The target is a hemerythrin-like domain-containing protein from Betaproteobacteria. Every structure and outcome here is a computer prediction that no experiment has checked.

Target sequence: MSQAMKKLVLQHLECDEQLNRCEAALHKGDMAAAARNFALFSQQLDAHFAVEEERLFPALEKATGMFHGPTVVMRAEHAEIRNLRDEARAAISEDAAGQALAILDTLNVLIQQHNIKEENILYPMCGGSIPELETVLGMNAGSTCCGACSCS
Starting binder sequence: SEMLRKWMELERKEEKNRAAFVDRQIEGFKKLKEAVKKYVEDGEDREAMLKFIDERIEHLREFKKTTAQHGEKALEYLQREVEAEEAAQ

Predicted complex (target, then binder):
């Protein structure tokens, strides 16, 4: 697996840890800690999805010519995950710990199944199809500003 | 198309796993409902517990239905890509 894809897998693990901490707080009834950890999870999830939706999926589509299959499926799953994430956020904000835990159980199923498809099928496809993945995903530090300055 | 067919196989497996997850969780909540009816004294607390359990079962039923519909659409999209790839050969 490419270094770029390994970084995306690390983001999956970071989201998993943050969600686990939220669940632990909910089980203790510590709603303040639950809200803090869920906010960290939600922020990381949105950032991860944005990289995929704005950079990775278009690059895979261009490299493979598949505009109506894999990436359409992944975008639809992102929408489903965001919907459950929003429901869980609402339950936490209302101090409904039991309700939040039930939603997180279903959210975890969707996230893990989504991540399995990415890690075992989509990311290998990206690594085999897309040249210069670090550049495509914006993982190369510092080069853009210098280029703009020299043109001016 | 080998990767797309592997993906379709995984979609089918994931659907079965979601259905099994839902069925296990509903069974657990039904047992809890029976315990509440037998051992918790009538009153507002008992009614709130029963309402909570019913809402969890309804959430699980909706989750099963919604994710099955989305999984079916995913298989349709992937199948169309397989057919398009084969037609181009």
């Amino acid at each position: 697996m490419s270094q770029a894809m390994k970084k995306l897998v690390l983001q999956h693990l970071e989201c998993d840890e943050q969600l686990n901490r939220c669940e632990a707080a909910l089980h203790k009834g510590d709603m303040a800690a639950a809200a803090r950890n869920f906010a960290l999870f939600s922020q990381q999830l949105d950032a991860h999805f944005a990289v995929e939706e704005e950079r990775l999926f278009p690059a895979l589509e261009k490299a493979t010519g598949m505009f109506h299959g894999p990436t359409v499926v992944m975008r639809a799953e992102h929408a489903e995950i965001r919907n459950l994430r929003d429901e869980a956020r609402a339950a936490i904000s209302e101090d409904a710990a039991g309700q939040a835990l039930a939603i997180l159980d279903t959210l975890n199923v969707l996230i893990q199944q989504h991540n399995i498809k990415e890690e075992n099928i989509l990311y290998p496809m990206c690594g085999g199809s897309i040249p210069e993945l670090e550049t495509v995903l914006g993982m190369n530090a510092g080069s853009t500003c210098c280029g703009a300055c020299s043109c001016s | 198309s080998e990767m797309l067919r592997k993906w379709m196989e995984l979609e089918r497996k994931e659907e079965k796993n979601r259905a099994a997850f839902v069925d296990r969780q509903i069974e657990g909540f039904k047992k809890l409902k029976e315990a509440v009816k037998k051992y918790v004294e009538d009153g507002e607390d008992r009614e709130a517990m029963l309402k909570f359990i019913d809402e969890r079962i309804e959430h699980l039923r909706e989750f099963k239905k919604t994710t099955a519909q989305h999984g079916e659409k995913a298989l349709e999209y992937l199948q169309r890509e397989v057919e398009a790839e084969e037609a181009a050969q």

Q: Does Glu14Gln make the binder bind the target better? In the parent sequence, Glu14 sits on helix 1. It packs against the target's Gln113 and Lys117, forms a salt bridge with Lys117, and hydrogen-bonds to Gln113 through its own backbone.

A: Yes, predicted binding goes up. Gln14 keeps the packing and the backbone bond. Its side chain now hydrogen-bonds to Lys117 and to the backbone of Gln113. A neutral, polar side chain probably suits a spot that offers both partners. Gln14 joins the parent sequence.

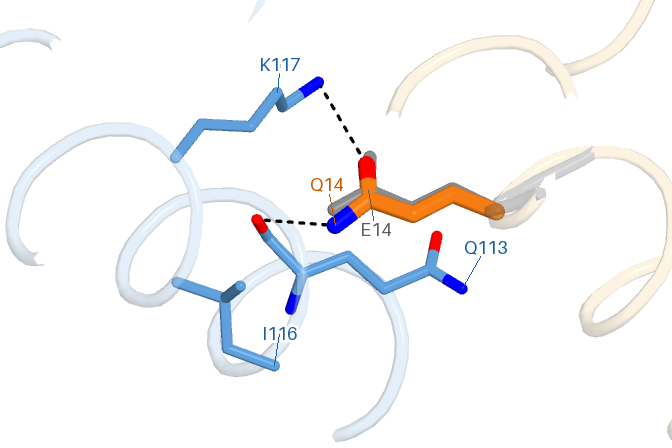
Close-up of Glu14Gln, with the old side chain in gray, the new one in orange and the target's Gln113, Ile116 and Lys117 in blue. Each close-up shows one of several predicted models, with close polar atoms joined by dashes; some don't hold up in repeat predictions, and the text doesn't count them.

Q: Does the binder bind the target better with Met3Trp, Lys6Trp and Gln14Asp together? All three sit on helix 1. Met3 packs on the target's Ile121 and Met125, Lys6 on Ile121, and Gln14 makes the contacts just described.

A: No, the mutant is predicted to be far worse. The binder shifts on the target, and none of the three new residues keeps a steady contact. On helix 2, Phe63 loses Leu84 and His70 loses its hydrogen bond to Glu80. Two bulky tryptophans may be hard to fit here, but the trial can't separate them from the aspartate.

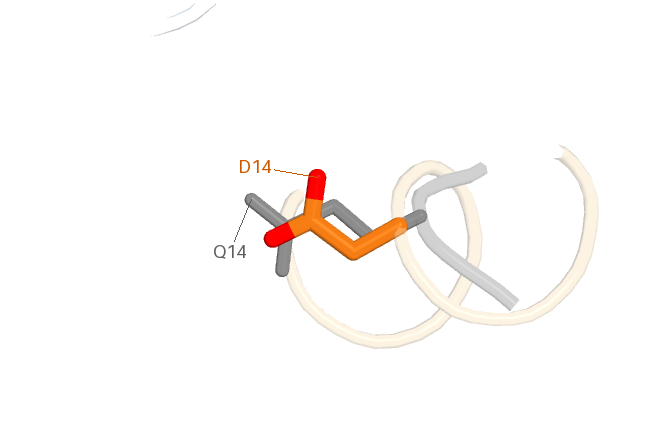
Close-up of Gln14Asp, with the old binder laid onto the new pose and no target residue close enough to be drawn.

Q: True or false: Phe21Asn, Leu60Ile and Glu81Asp together strengthen binding to the target. Phe21, on helix 1, packs on the target's Asp105 and Val109. On helix 2, Leu60 only grazes Thr106, while Glu81 packs on Met66 and Gly69.

A: False; predicted binding gets much weaker. Asn21 only brushes Val109, and Ile60 touches nothing steadily. Asp81 looks well placed, packing on Met66 and His68 while its side chain hydrogen-bonds to the backbone of His68 and Gly69. Phe63 and His70 again lose Leu84 and Glu80. Trading a greasy ring for a small polar group at position 21 may be part of the cost.

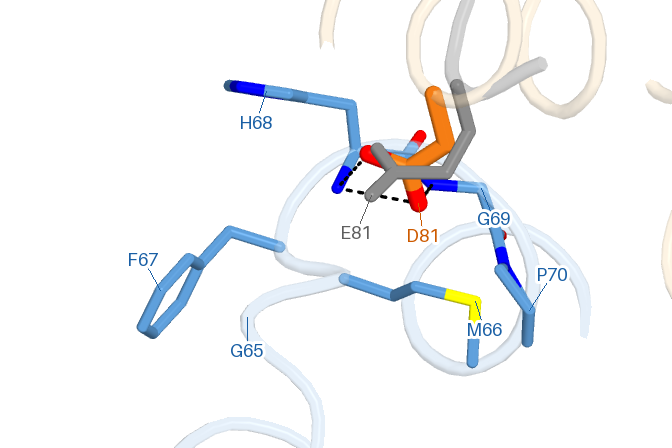
Close-up of Glu81Asp, with the target's Gly65, Met66, Phe67, His68, Gly69 and Pro70.

Q: Classify the effect of Leu10Glu, Gln14Lys and Glu81Gln on interface affinity: enhancing, neutral, or detrimental? Leu10, on helix 1, packs on the target's Lys117. Gln14 bonds to Gln113 and Lys117, and Glu81 packs on Met66 and Gly69.

A: Detrimental, by prediction. The mutant settles into a different pose, where none of the three new residues holds a steady contact. Lys14 would bring a positive charge toward the target's own Lys117, which may contribute, but the three effects can't be told apart.

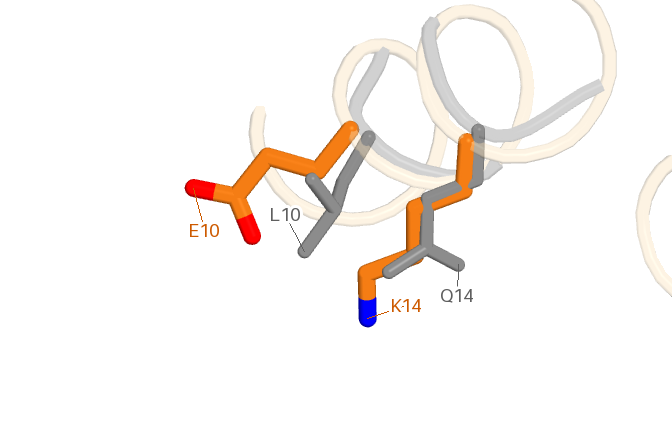
Close-up of Gln14Lys and Leu10Glu, with the old binder laid onto the new pose and no target residue close enough to be drawn.

Q: Do Leu10Lys, His70Leu and Glu81Asp disrupt the binder's association with the target? Leu10 packs on Lys117, His70 packs on and hydrogen-bonds to Glu80, and Glu81 packs on Met66 and Gly69.

A: Yes, association is predicted to be strongly disrupted. The pose changes again, and all three positions lose their steady contacts. Position 10 may need a greasy side chain, since a charged one appears in both this mutant and the previous one, though never alone.

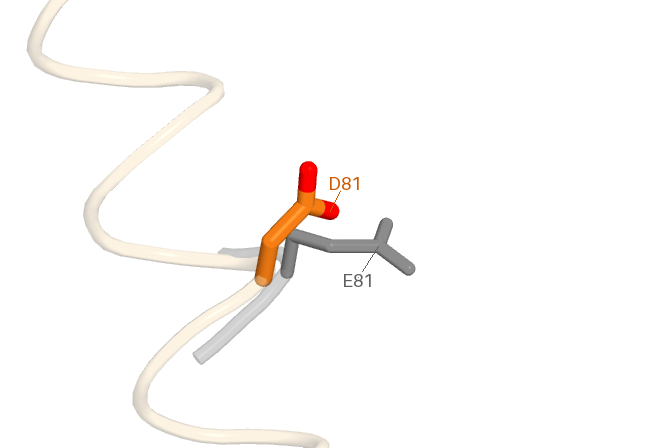
Close-up of Glu81Asp, with the old binder laid onto the new pose and no target residue close enough to be drawn.

Q: Say we engineer Arg56Gln into the binder. Gain, loss, or no real change in binding? Arg56 sits on helix 2 and packs on the target's Ala102.

A: Loss, and a large one by prediction. The binder takes a different pose, with Gln56 packing on Ile116. The substitution is alone, so the drop belongs to it. Glutamine is shorter and uncharged, but the one contact Arg56 made hardly explains so large an effect.

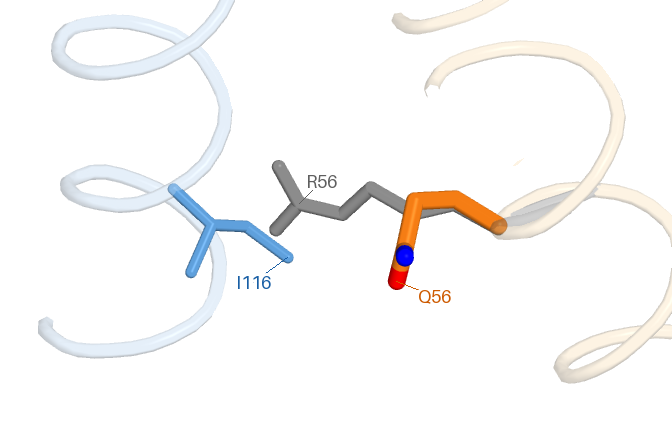
Close-up of Arg56Gln, with the old binder laid onto the new pose and the target's Ile116.

Q: Do His59Arg, Glu62Lys and Tyr77Leu make the binder bind the target better? All are on helix 2. His59 hydrogen-bonds to the target's Thr106, Glu62 has no steady contact, and Tyr77 packs on Val72 and Val73.

A: Yes, predicted binding goes up. Arg59 forms a salt bridge with Glu87 and packs on Ile103, Lys62 still touches nothing steadily, and Leu77 keeps both valines. Phe52 loses Gly98 and Phe63 loses Leu84. The new charge pair at position 59 is a plausible source of the gain, though the three changes came together. All three join Gln14 in the parent sequence.

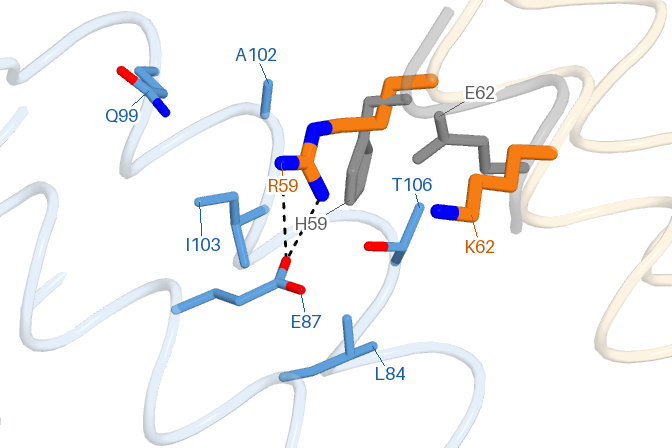
Close-up of His59Arg and Glu62Lys, with the target's Leu84, Glu87, Gln99, Ala102, Ile103 and Thr106.

Q: Does the binder bind the target better with Gln14Glu, Arg56Lys and Glu81Gly? In the new parent sequence, the side chain of Arg56 hydrogen-bonds to the backbone of Gly98. Glu81 packs on Met66, His68 and Gly69, and its side chain bonds to the backbone of the last two. Gln14 is unchanged.

A: No, it is predicted to be worse. Glu14 regains the salt bridge with Lys117 but loses the side-chain bond to the Gln113 backbone. Lys56 merely grazes Gly98 and Ala102, Gly81 makes no steady contact, and Phe63 loses Val109. Glycine has no side chain to replace what Glu81 did, which is probably one of the costs.

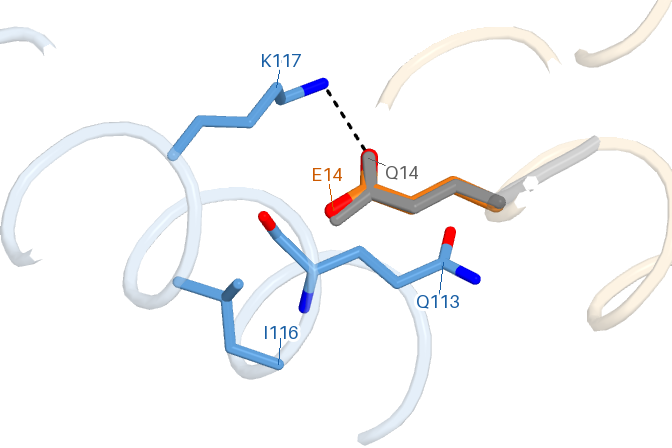
Close-up of Gln14Glu, with the target's Gln113, Ile116 and Lys117.

Q: True or false: Met3Tyr strengthens binding to the target. Met3 packs on Ile121 and Met125.

A: False; predicted binding is essentially unchanged. Tyr3 keeps both contacts and adds Pro124, while Leu10 gains Ile121. Both side chains can pack against greasy neighbors, which may be why the swap is tolerated. The parent sequence keeps Met3.

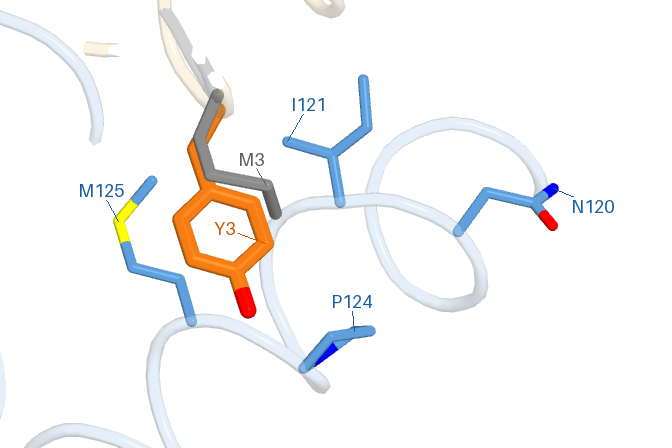
Close-up of Met3Tyr, with the target's Asn120, Ile121, Pro124 and Met125.

Q: Classify the effect of Lys6Leu, Leu78Tyr and Glu81Ile: enhancing, neutral, or detrimental? Lys6 packs on Ile121, Leu78 on Pro70 and Val73, and Glu81 packs on and bonds to the 66–69 loop.

A: Strongly detrimental, by prediction. Leu6 barely reaches Ile121, Tyr78 keeps both its partners, and Ile81 only skims the loop. Leu4 loses Met66, Trp7 loses Val73 and Arg59 loses Ile103. Isoleucine's side chain can't hydrogen-bond to the loop backbone as Glu81's does, a likely part of the loss.

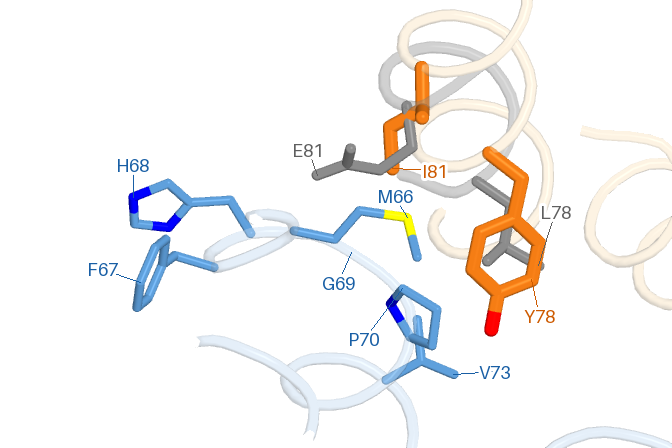
Close-up of Glu81Ile and Leu78Tyr, with the target's Met66, Phe67, His68, Gly69, Pro70 and Val73.

Q: Does Arg56Gln disrupt the binder's association with the target, now that it is tried in the improved parent sequence? Here Arg56's side chain hydrogen-bonds to the backbone of Gly98.

A: Yes, association is again predicted to be strongly disrupted. Gln56 bonds to Gln99 instead, and Phe52 gains Gly98. Arg59 moves to Ala102 and gives up its salt bridge with Glu87, Phe63 loses Val109, and Glu81 loses its bond to Gly69. The lost charge pair may matter, but the contacts don't fully account for the size of the drop.

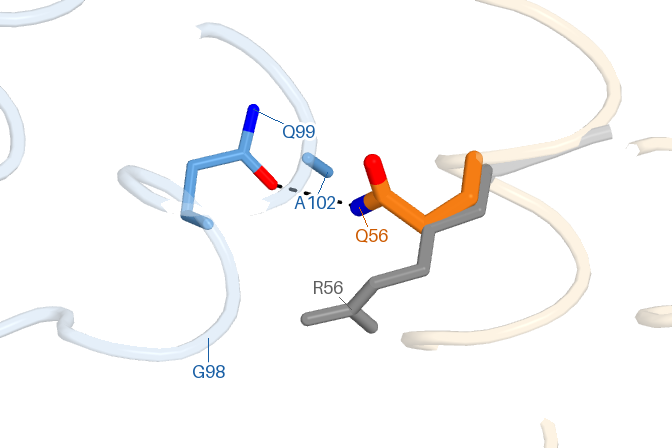
Close-up of Arg56Gln, with the target's Gly98, Gln99 and Ala102.

Q: Say we engineer Gln25Arg, Ile26Val and Leu77Tyr into the binder. Gain, loss, or no real change? On helix 1, Gln25 just grazes Asp105 and Ile26 has no steady contact. Leu77 packs on Val72 and Val73.

A: No real change is predicted. Arg25 forms a salt bridge with Asp105, Val26 stays out of contact, and Tyr77 packs on the same two valines. The extra charge pair brings no visible net benefit, though small effects could be canceling. The parent sequence stays as it was.

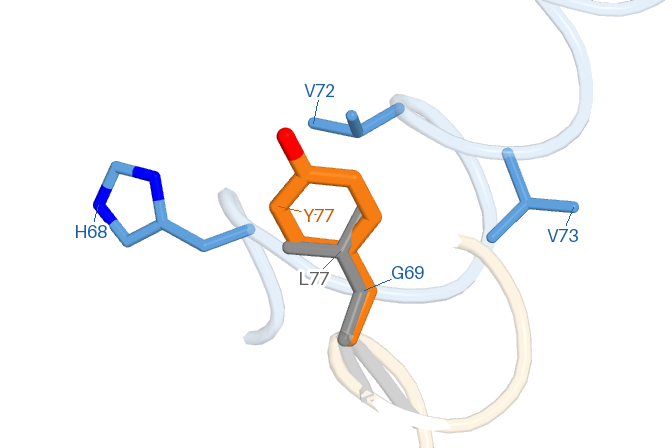
Close-up of Leu77Tyr, with the target's His68, Gly69, Val72 and Val73.

Q: Do Gln14Ile, Phe63Ile and Leu78Thr make the binder bind the target better? Gln14 bonds to Gln113 and Lys117, Phe63 packs on Thr106, Val109 and Leu110, and Leu78 packs on Pro70 and Val73.

A: No, predicted binding is far worse. The model can't settle with confidence on how this mutant would sit, so its contacts can't be read. Ile14 has no side-chain group for hydrogen bonding, which may hurt, but the shares of the three are unknown.

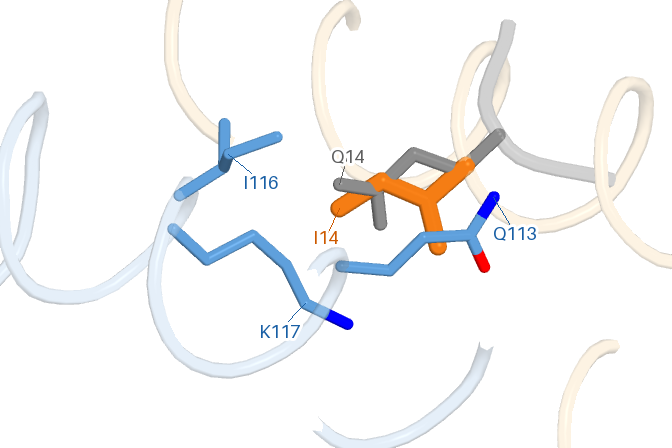
Close-up of Gln14Ile, with the variant laid onto the earlier design's pose and the target's Gln113, Ile116 and Lys117.

Q: Does the binder bind the target better with Met3Tyr, His70Met and Leu77Ala? Met3 packs on Ile121 and Met125, His70 packs on and hydrogen-bonds to Glu80, and Leu77 packs on Val72 and Val73.

A: No, about the same, by prediction. Tyr3 again adds Pro124, and Met70 packs on Ala76, Glu77 and Glu80. Ala77 only grazes His68, Gly69 and Val73, as expected of a smaller side chain. Phe63 swaps Leu110 for Leu84, Thr66 gains Glu80, and Leu10 loses Ile116. Gains and losses may offset each other.

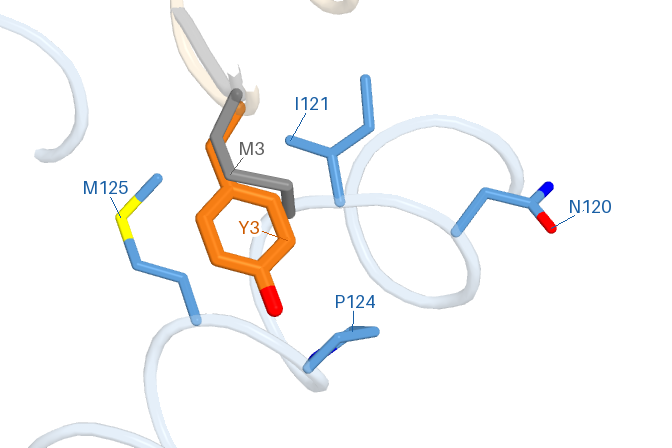
Close-up of Met3Tyr, with the target's Asn120, Ile121, Pro124 and Met125.

Q: True or false: His70Met, on its own, strengthens binding to the target. His70 packs on Glu80 and hydrogen-bonds to it.

A: False; predicted binding is essentially unchanged. Met70 packs on Glu77 and Glu80. Phe63 trades Val109 for Leu84, and Leu10 loses Ile116. Wider packing may make up for the missing hydrogen bond. His70 stays.

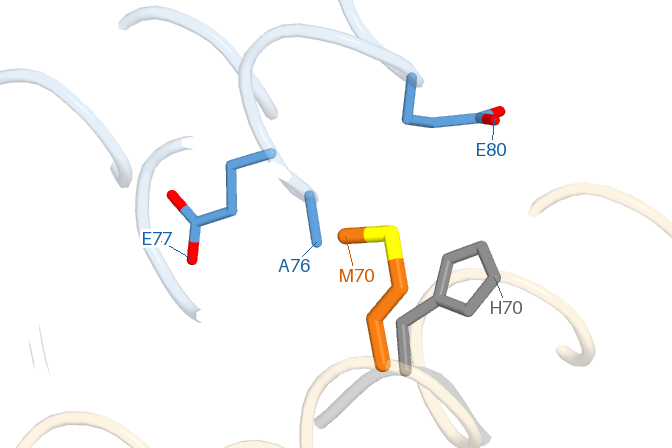
Close-up of His70Met, with the target's Ala76, Glu77 and Glu80.

Q: Classify the effect of Met3Tyr, Trp7Met and Arg56Gln: enhancing, neutral, or detrimental? Met3 packs on Ile121 and Met125. Trp7, on helix 1, packs on Pro70, Val73, Met74, Lys117, Ile121 and Leu122. Arg56 bonds to the Gly98 backbone.

A: Detrimental, by prediction. The pose is different: Tyr3 and Met7 have no steady contact, and Gln56 packs on Ile116. Arg56Gln is harmful by itself and Met3Tyr is not, so the glutamine probably accounts for much of this. What losing the large tryptophan ring costs can't be isolated.

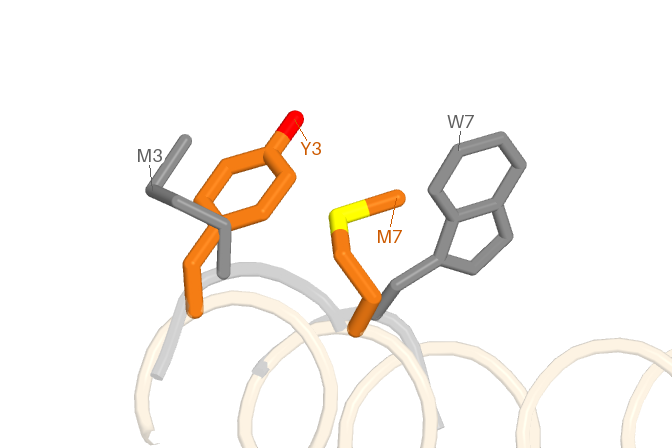
Close-up of Trp7Met and Met3Tyr, with the old binder laid onto the new pose and no target residue close enough to be drawn.

Q: Do Arg56Tyr, Leu78Arg and Glu81Ala disrupt the binder's association with the target? Arg56 bonds to the Gly98 backbone, Leu78 packs on Pro70 and Val73, and Glu81 packs on and bonds to the 66–69 loop.

A: Yes, strongly, by prediction. In a different pose, Tyr56 hydrogen-bonds to Gln113 and packs on it and Ile116, while Arg78 and Ala81 touch nothing steadily. A charged arginine is probably a poor match for greasy Pro70 and Val73, though the three changes can't be separated.

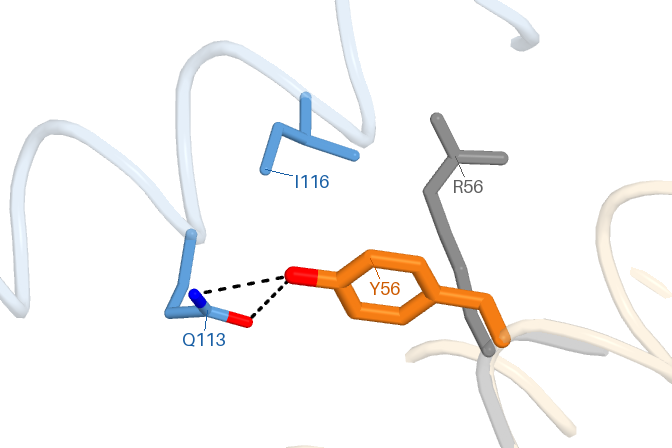
Close-up of Arg56Tyr, with the old binder laid onto the new pose and the target's Gln113 and Ile116.

The best design is therefore the parent sequence carrying Glu14Gln, His59Arg, Glu62Lys and Tyr77Leu, predicted to bind far better than the start.

Final binder sequence: SEMLRKWMELERKQEKNRAAFVDRQIEGFKKLKEAVKKYVEDGEDREAMLKFIDERIERLRKFKKTTAQHGEKALELLQREVEAEEAAQ

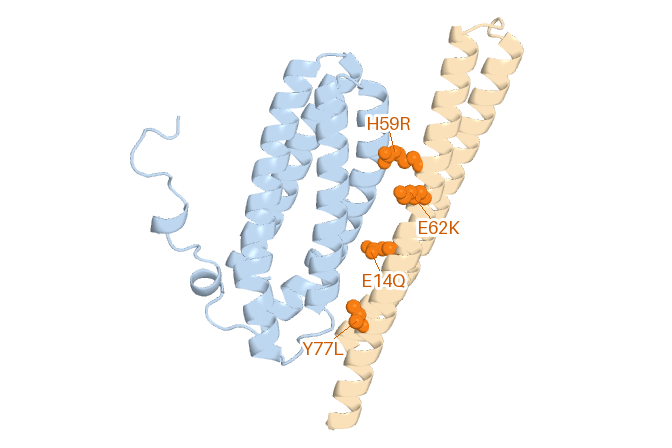
The whole final complex, with the target in pale blue, the binder in pale orange, and the side chains that differ from the start as orange spheres.

What does this target want from a binder? The predictions favor a greasy stripe on helix 1, where Trp7 and Leu10 meet Pro70, Val73, Ile116 and Ile121, and position 3 accepts methionine or tyrosine. Beside it, position 14 favors glutamine over glutamate, while aspartate, lysine and isoleucine appear only in mutants that fail. On helix 2, arginine at 56 is the clearest requirement, since glutamine there is costly even alone. Arginine at 59 can pair with Glu87, though its benefit was never isolated. Phe63, and Leu78 against Pro70 and Val73, are best left greasy. Position 77 tolerates leucine or tyrosine, and position 70 histidine or methionine. Glu81 seems worth keeping for the 66–69 loop, as every mutant that changes it is predicted to be worse, always alongside other changes. Above all, avoid putting charge into the greasy patches or replacing Arg56.